Side-chain swaps in a nanobody modelled against GrlR

The starting design was a 119-residue nanobody (VHH) modelled against GrlR, a negative regulator of type III secretion, from Geothermobacter hydrogeniphilus. All structures and binding outcomes here are predictions, with no affinity measurements behind them.

Target sequence: MIEGLWTGEWDSTVLGQSGEGAGVFIFRDGRIYGGSARYYFFGEYHLAGEQVRATLLISHYSGPPSGLLGPVDEGQICLVGTLAGDEMVLKTGEQDEAFSLAARLVKRTGISR

Starting nanobody: QVKLQESGGGLVQPGESLTLSCAVSVRDFRILVLGWYRQAPGKQREMVASISSRGYTEYLDSVKGRFTVSRDNTKNTVKLQMNSLKPEDTAIYYCNAYANRRTRFRQYWGQGTQVTVSS

Here is the predicted structure of the unmutated complex.
């Protein structure tokens, strides 16, 4: 079940420079909400079997812009990957000279009604 | 389509100042990260200064305190004020813009303007 509270760690490359980060995300009802120390996130996901497709809007809110989007203050990314139990691996679906990202997420708890 | 046009380059003496300007033709100037890169003969292009959409700046260590990047969101321009110029600042200076558009990251370059500081 994909619904729950997830923690994620990622590596990104922006304009040839590597970055890394971590954050917390809620997946529920086809929507994603989350944050890290410098960025907040919201978006949508679609699950087909074990295949995950997500579109995230990402916005810088704190400190210098760095890591996830490099110098960019806000952006939209598309991620694809797989769900396996309490783990999920996502990456950018298309090679882009200017940007790539790979993330590993772990579900920490389900969501109660 | 995004177009960038630099101006303000030239020949100066050590210790003098120049202001580079870049006019950016684009629909959404405010979302751009803008910057200046330079390339001297036989060297790799290097970032000199950048300014984010919210005004955060970053500088190459060797130009800190001498160069200032600024942007004017009403005139769609980015400027580089270069003070206390040295012969090692001699290079072609390129305006750069970078943004995310429709899940794609895009980078745009101007044609460059020559700055020469005589020795």
């Amino acid at each position: 079940m994909i619904e729950g509270l997830w923690t994620g760690e990622w590596d990104s490359t922006v304009l040839g420079q590597s970055g890394e980060g971590a954050g917390v995300f809620i997946f529920r009802d086809g929507r994603i909400y989350g944050g890290s120390a410098r960025y907040y996130f919201f978006g949508e996901y679609h699950l087909a079997g074990e295949q995950v497709r997500a579109t995230l809007l990402i916005s810088h809110y704190s400190g210098p812009p760095s890591g996830l989007l490099g110098p960019v203050d806000e952006g939209q990314i598309c991620l694809v990957g797989t769900l396996a139990g309490d783990e999920m691996v996502l990456k950018t679906g298309e090679q882009d000279e200017a940007f790539s990202l790979a993330a590993r997420l772990v579900k920490r708890t389900g969501i109660s009604r | 389509q995004v177009k960038l046009q630099e101006s303000g380059g030239g020949l100066v003496q050590p210790g003098e100042s120049l202001t580079l300007s870049c006019a950016v033709s684009v629909r959404d100037f405010r979302i751009l990260v803008l910057g200046w890169y330079r390339q001297a003969p036989g060297k790799q292009r290097e970032m000199v200064a950048s300014i984010s959409s919210r005004g955060y700046t970053e500088y190459l260590d060797s130009v800190k305190g001498r160069f200032t990047v600024s942007r004017d969101n009403t005139k769609n321009t980015v400027k580089l004020q270069m003070n206390s110029l040295k012969p090692e600042d001699t290079a072609i200076y390129y305006c750069n813009a970078y943004a995310n558009r429709r899940t794609r990251f895009r980078q745009y370059w101007g044609q460059g303007t020559q700055v020469t500081v005589s020795s």

Numbering is sequential along each chain and follows no antibody scheme. In CDR1, V33 rested on target P71 and V72. In CDR2, S52, S53 and R54 hydrogen-bonded to target D73, R54 also bonded to target H60, and Y56 lay against target P64 and P65. In CDR3, Y98, F105 and Q107 covered a largely nonpolar surface that included target V14, L15, V72, I77 and F99, while N100 and T103 met the target strand around Q76. Each variant altered the nanobody and was compared with the incumbent, the best design up to that point.

Variant 1. Y98->F in CDR3 strengthened predicted binding and became the incumbent. The ring still touched target V14, L15 and V72, and traded P71 for the target's A98. Elsewhere, nanobody R54 gained a salt bridge to target D73. Removing the hydroxyl probably suited these nonpolar surroundings.

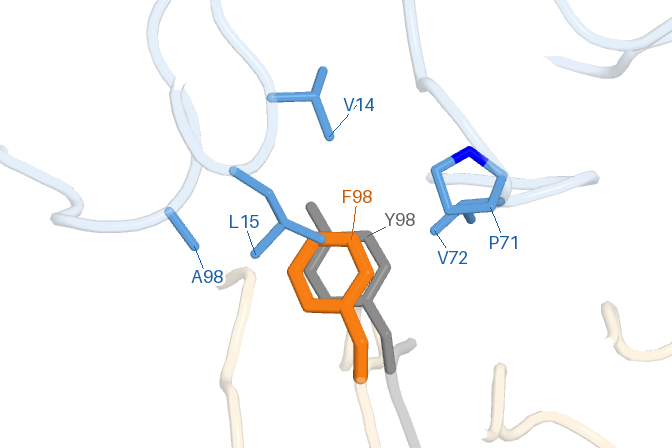
Y98->F beside target V14, L15, P71, V72 and A98, with the old side chain gray, the new one orange and target residues blue. The close-ups each come from a single predicted structure, whose polar contacts are dashed; the discussion ignores those that don't recur across predictions.

Variant 2. With V33->F in CDR1 and F105->M in CDR3, predicted affinity fell sharply. V33 had touched target P71 and V72, and F105 target V72, I77 and F99, but the variant could not be placed reliably. Crowding at 33 or loss of the ring at 105 could have been responsible.

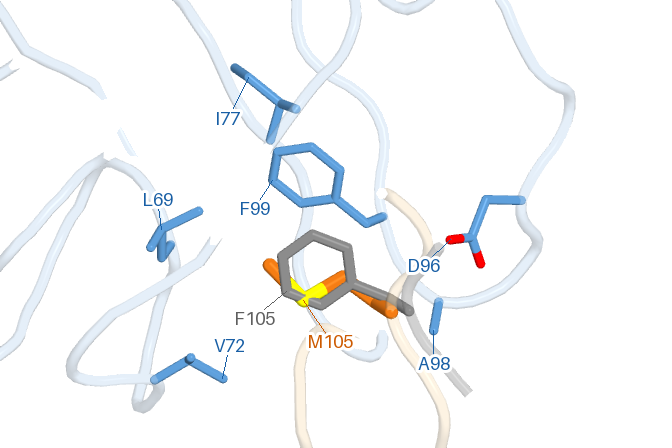
F105->M with target V72, I77 and F99.

Variant 3. Q107->F in CDR3 was strongly disfavored by the calculation. The glutamine had lain against target L15, and its replacement left no dependable model of the complex. A rigid ring may have been too bulky, even beside a nonpolar partner.

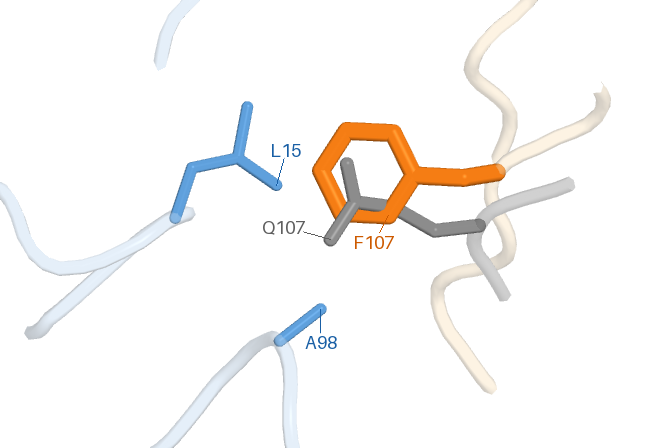
Q107->F with target L15 and A98.

Variant 4. Predicted binding was much weaker after F98->V, and the binding mode became uncertain. Valine kept the nonpolar character but was probably too short to span target V14, L15, V72 and A98 as the ring had.

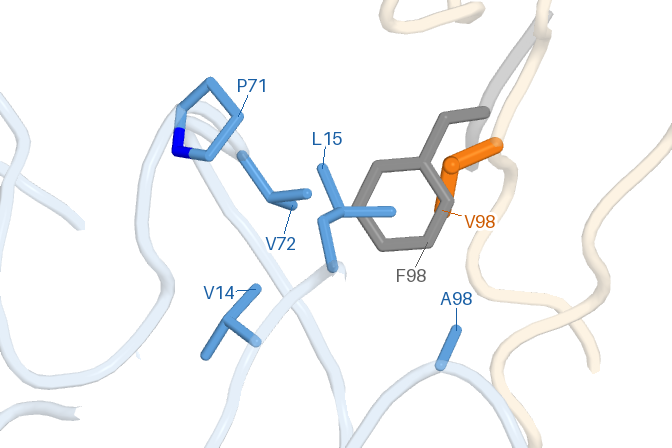
F98->V with target V14, L15, V72 and A98.

Variant 5. F98->N also caused a large fall in predicted affinity, with no trustworthy placement. A small polar amide was presumably a poor partner for the same hydrophobic patch. Both results pointed to a need for a large ring here.

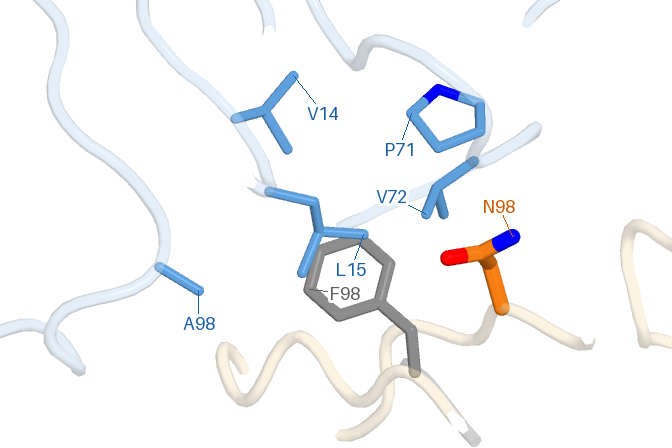
F98->N amid target V14, L15, V72 and A98.

Variant 6. The calculation heavily disfavored F105->H. Phenylalanine had contacted target V72, I77 and F99 and made a backbone hydrogen bond to target D96, whereas histidine gave no reliable complex. Its polar ring may have suited those greasy neighbors poorly.

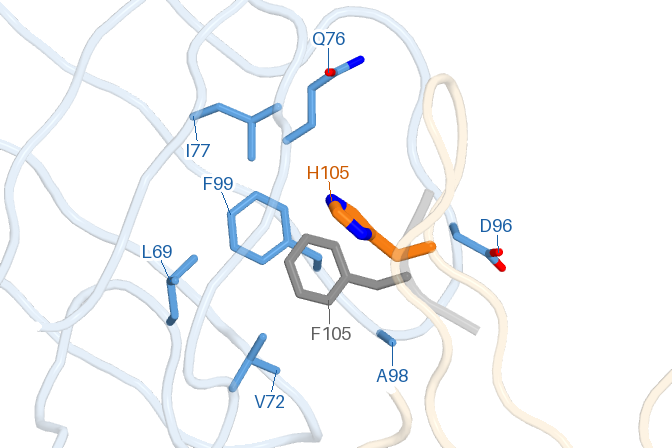
F105->H with target V72, I77, D96 and F99.

Variant 7. R54->G in CDR2 left predicted binding essentially unchanged, and the incumbent stayed. The salt bridge and packing with target D73 disappeared, as did a hydrogen bond to the target's H60 backbone. The backbone bond to D73 survived, and nanobody Y56 gained contact with target G63. Despite its contacts, the arginine side chain appeared dispensable.

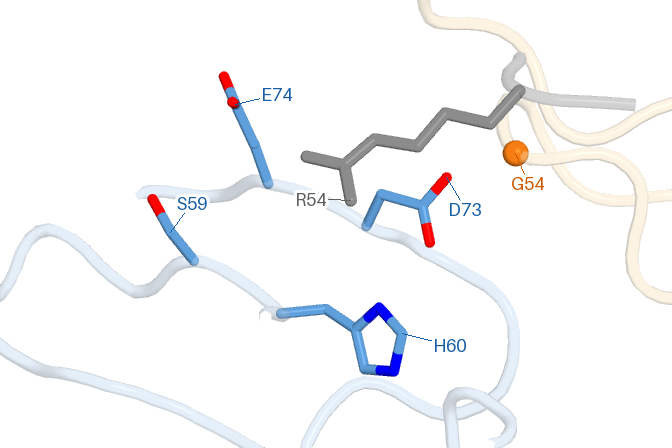
R54->G with target S59, H60, D73 and E74.

Variant 8. Combining V33->I with N100->Q in CDR3 made predicted binding far weaker. V33 had rested on target P71 and V72, while N100 had touched target G75 and Q76 and bonded to the Q76 backbone. Each swap added just one carbon, but without a credible structure neither could be singled out.

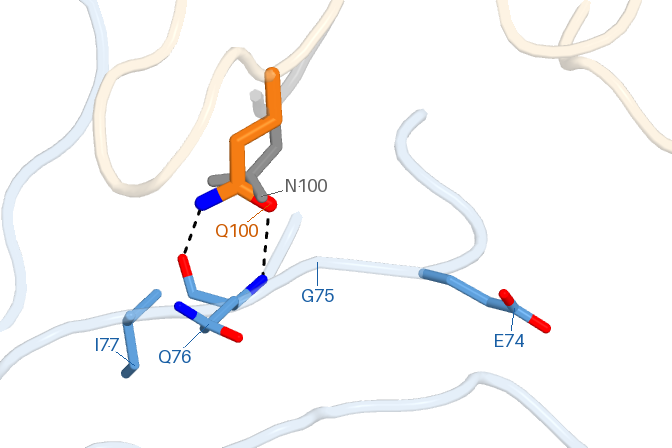
N100->Q with target G75, Q76 and I77.

Variant 9. Predicted affinity fell with R54->N and N100->Q together. N54 hydrogen-bonded to target D73 but lacked the salt bridge and the bond to target H60. Q100 kept the asparagine's contacts. Nanobody Y56 gained target G63, while T103 lost its packing on target Q76 and I77. That loss may have mattered, although which swap caused it was unclear.

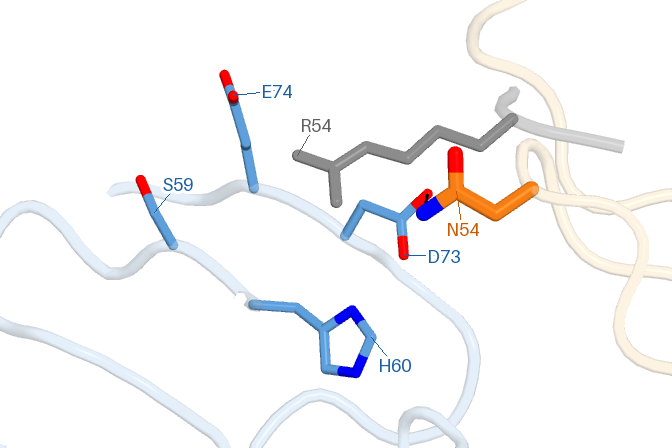
R54->N with target H60, D73 and E74.

Variant 10. N100->L weakened predicted binding and left the nanobody's placement in doubt. Leucine is close to asparagine in size, but its side chain cannot hydrogen-bond to the backbone of target Q76, which may explain the decline.

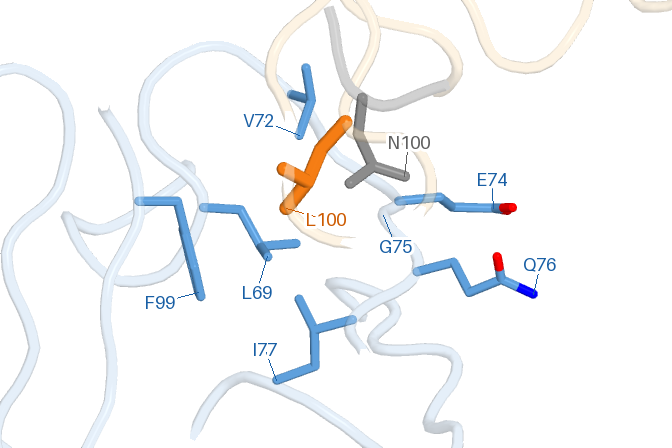
N100->L with target G75, Q76 and I77.

Variant 11. F105->R lowered predicted affinity steeply, and no convincing complex emerged. Burying a charge where the ring had met target V72, I77 and F99 would probably be costly, even with the target's acidic D96 nearby.

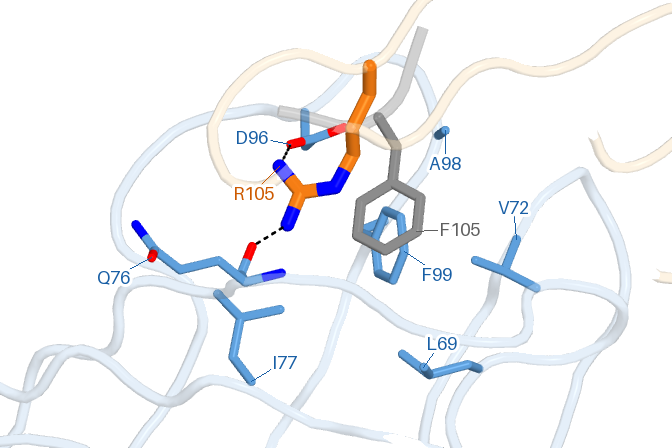
F105->R with target V72, I77, D96 and F99.

Variant 12. The CDR2 pair S52->V and S53->W was strongly disfavored by the calculation. S52 had only grazed target P71 and D73, while S53 had hydrogen-bonded to D73. The variant had no well-defined position on the target. Lost hydroxyls or added bulk could explain this, and the swaps were not separated.

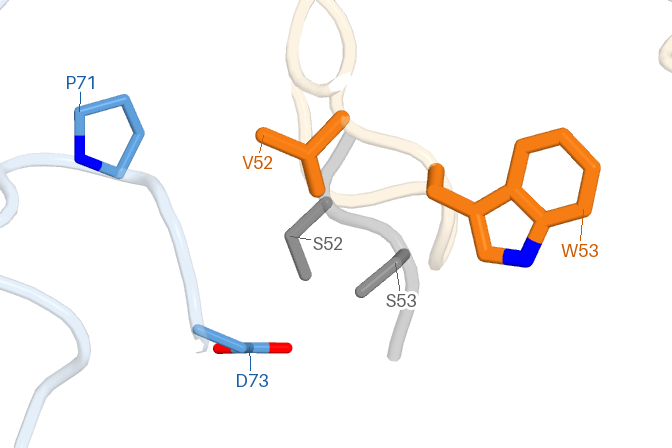
S52->V and S53->W with target P71 and D73.

Variant 13. D28->I in CDR1 with Y56->R in CDR2 made predicted binding much stronger, and both were carried forward. Position 28 had no stable target contact before or after. Where Y56 had touched only target P65, R56 also lay against P71, bonded to the P71 and V72 backbone, and formed a salt bridge with D73.

The nanobody shifted, bringing its L32 onto target V72, V33 onto target L15, and S52 into a hydrogen bond with target D73. R54 lost its salt bridge, and N100 lost target G75 and its bond to Q76. The contacts suggested R56 as the main contributor, but neither swap was tested alone.

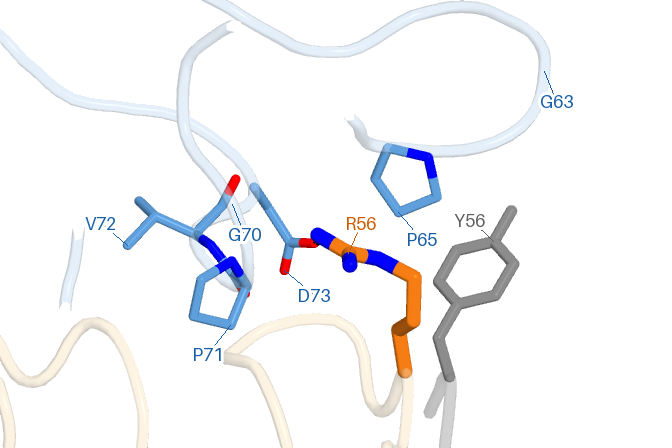
Y56->R with target P65, P71, V72 and D73.

Variant 14. Predicted affinity dropped markedly with S52->N and N100->V. N52 kept a hydrogen bond to target D73 and added one to the P71 backbone, while position 100 lost its slight contact with target Q76. Nanobody R54 regained its salt bridge, but S53 lost its bonds to D73 and V33 left target L15. Disruption around D73 was plausible, though either swap could have contributed.

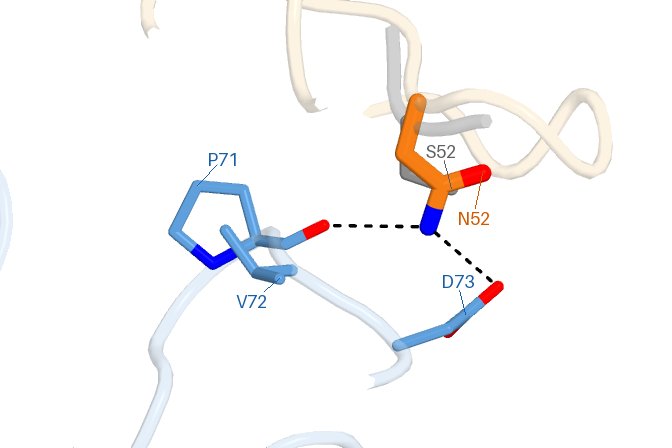
S52->N with target P71, V72 and D73.

Variant 15. F105->T gave weaker predicted binding. Threonine still touched target F99 and made backbone bonds to target D96 and E97, but lost the ring's packing on I77 and D96. Nanobody R104 and Q107 gained contact with target Q95 and E97, respectively. These additions apparently did not offset a smaller, more polar side chain.

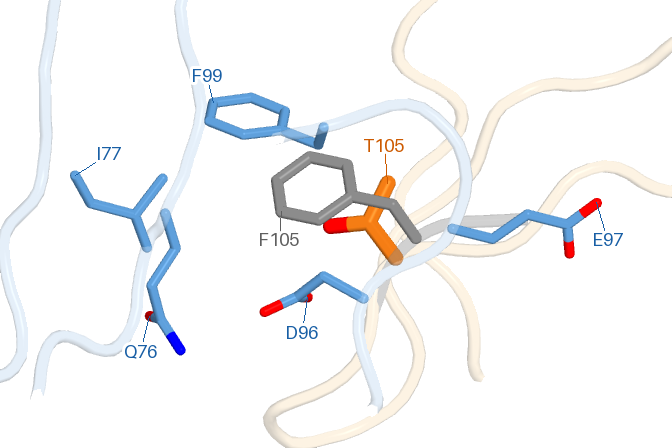
F105->T with target I77, D96, E97 and F99.

Variant 16. R56->F produced a large loss of predicted affinity. The ring lay against target H60 and P65 but gave up the P71 packing, the bonds to the target backbone and the D73 salt bridge. This single swap supported the importance of arginine's charge and hydrogen-bond donors here.

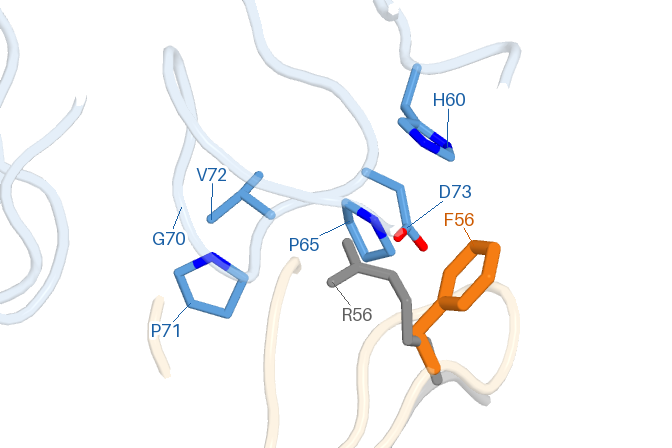
R56->F with target H60, P65, P71 and D73.

Variant 17. N100->Q alone was favored by the calculation and joined the incumbent. Asparagine had barely reached target Q76, whereas glutamine lay against it and bonded to its backbone. Nanobody R106 also gained contact with target E97. The longer side chain probably bridged a gap opened by the earlier shift. Its previous trials, in variants 8 and 9, had involved a second swap and an incumbent that had not yet shifted.

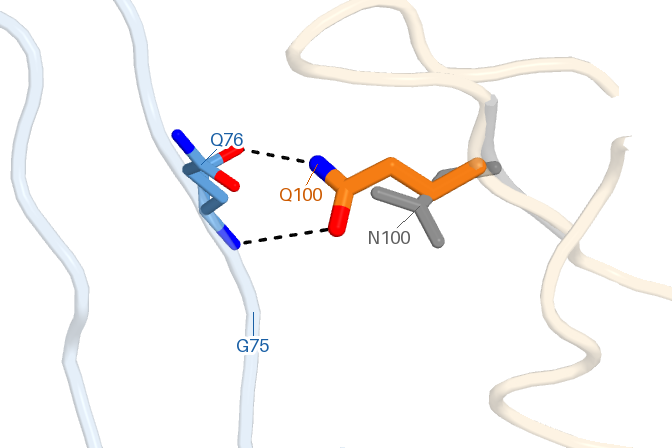
N100->Q beside target G75 and Q76.

Variant 18. Predicted binding was far weaker with L32->E in CDR1. Glutamate still touched target V72, but three other contacts vanished: nanobody V33 with target L15, R56 with target P71, and E58 with target Q17. A negative charge was probably unwelcome against valine and near the target's acidic D73 and E74.

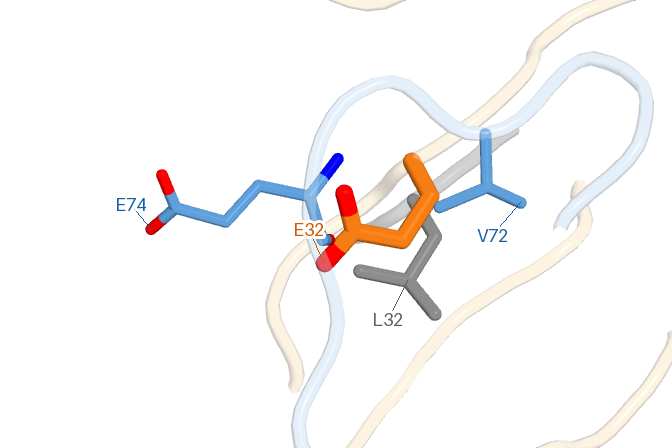
L32->E with target V72 and E74.

Variant 19. F105->P made little difference to predicted affinity and was not retained. Proline touched only target F99, giving up packing on I77 and D96 and the backbone bonds to D96 and E97. Nanobody F98 gained target F99, while S53 lost its backbone bond to target D73, and R106 and Q107 lost contacts with target E97. The contacts did not explain this tolerance, although a stiffer, still nonpolar loop may have compensated.

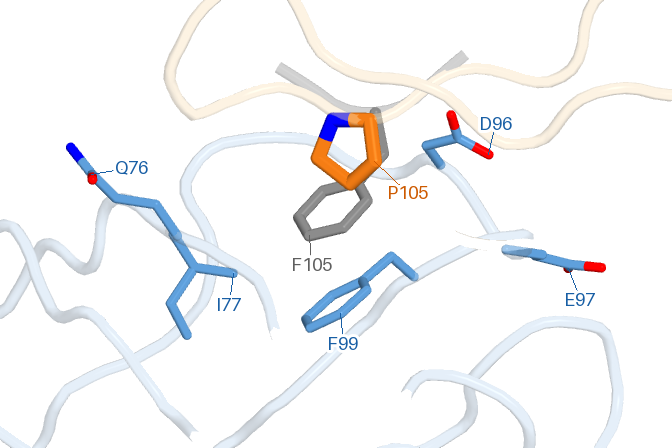
F105->P with target I77, D96, E97 and F99.

The best design overall was variant 17, carrying D28->I, Y56->R, Y98->F and N100->Q. Its interface was modelled with confidence, and its predicted binding was far stronger than that of the starting design.

Final nanobody: QVKLQESGGGLVQPGESLTLSCAVSVRIFRILVLGWYRQAPGKQREMVASISSRGRTEYLDSVKGRFTVSRDNTKNTVKLQMNSLKPEDTAIYYCNAFAQRRTRFRQYWGQGTQVTVSS

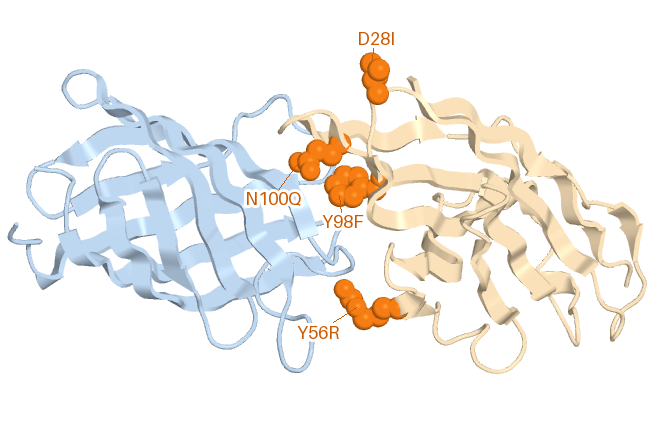
The final complex, with the target pale blue, the nanobody pale orange and side chains that differ from the start as orange spheres.

Against GrlR, the predictions favored nonpolar cover for the hydrophobic surface and hydrogen-bond donors around target D73. That meant phenylalanine at nanobody position 98 against target V14, L15, V72 and A98, with L32 and V33 beside target V72. Position 105, facing target F99, preferred phenylalanine or, in the final setting, proline. Around D73, the favored set was arginine at 56 with serines at 52 and 53, while the side chain at 54 seemed to matter less. In the final arrangement, glutamine at 100 reached the backbone of target Q76.

The calculation disfavored small side chains at 98, polar or charged ones at 105, an acid at 32, phenylalanine at 56 or 107, and leucine at 100. Larger residues at 33, 52 and 53 also fared poorly, though they were tested only in paired swaps.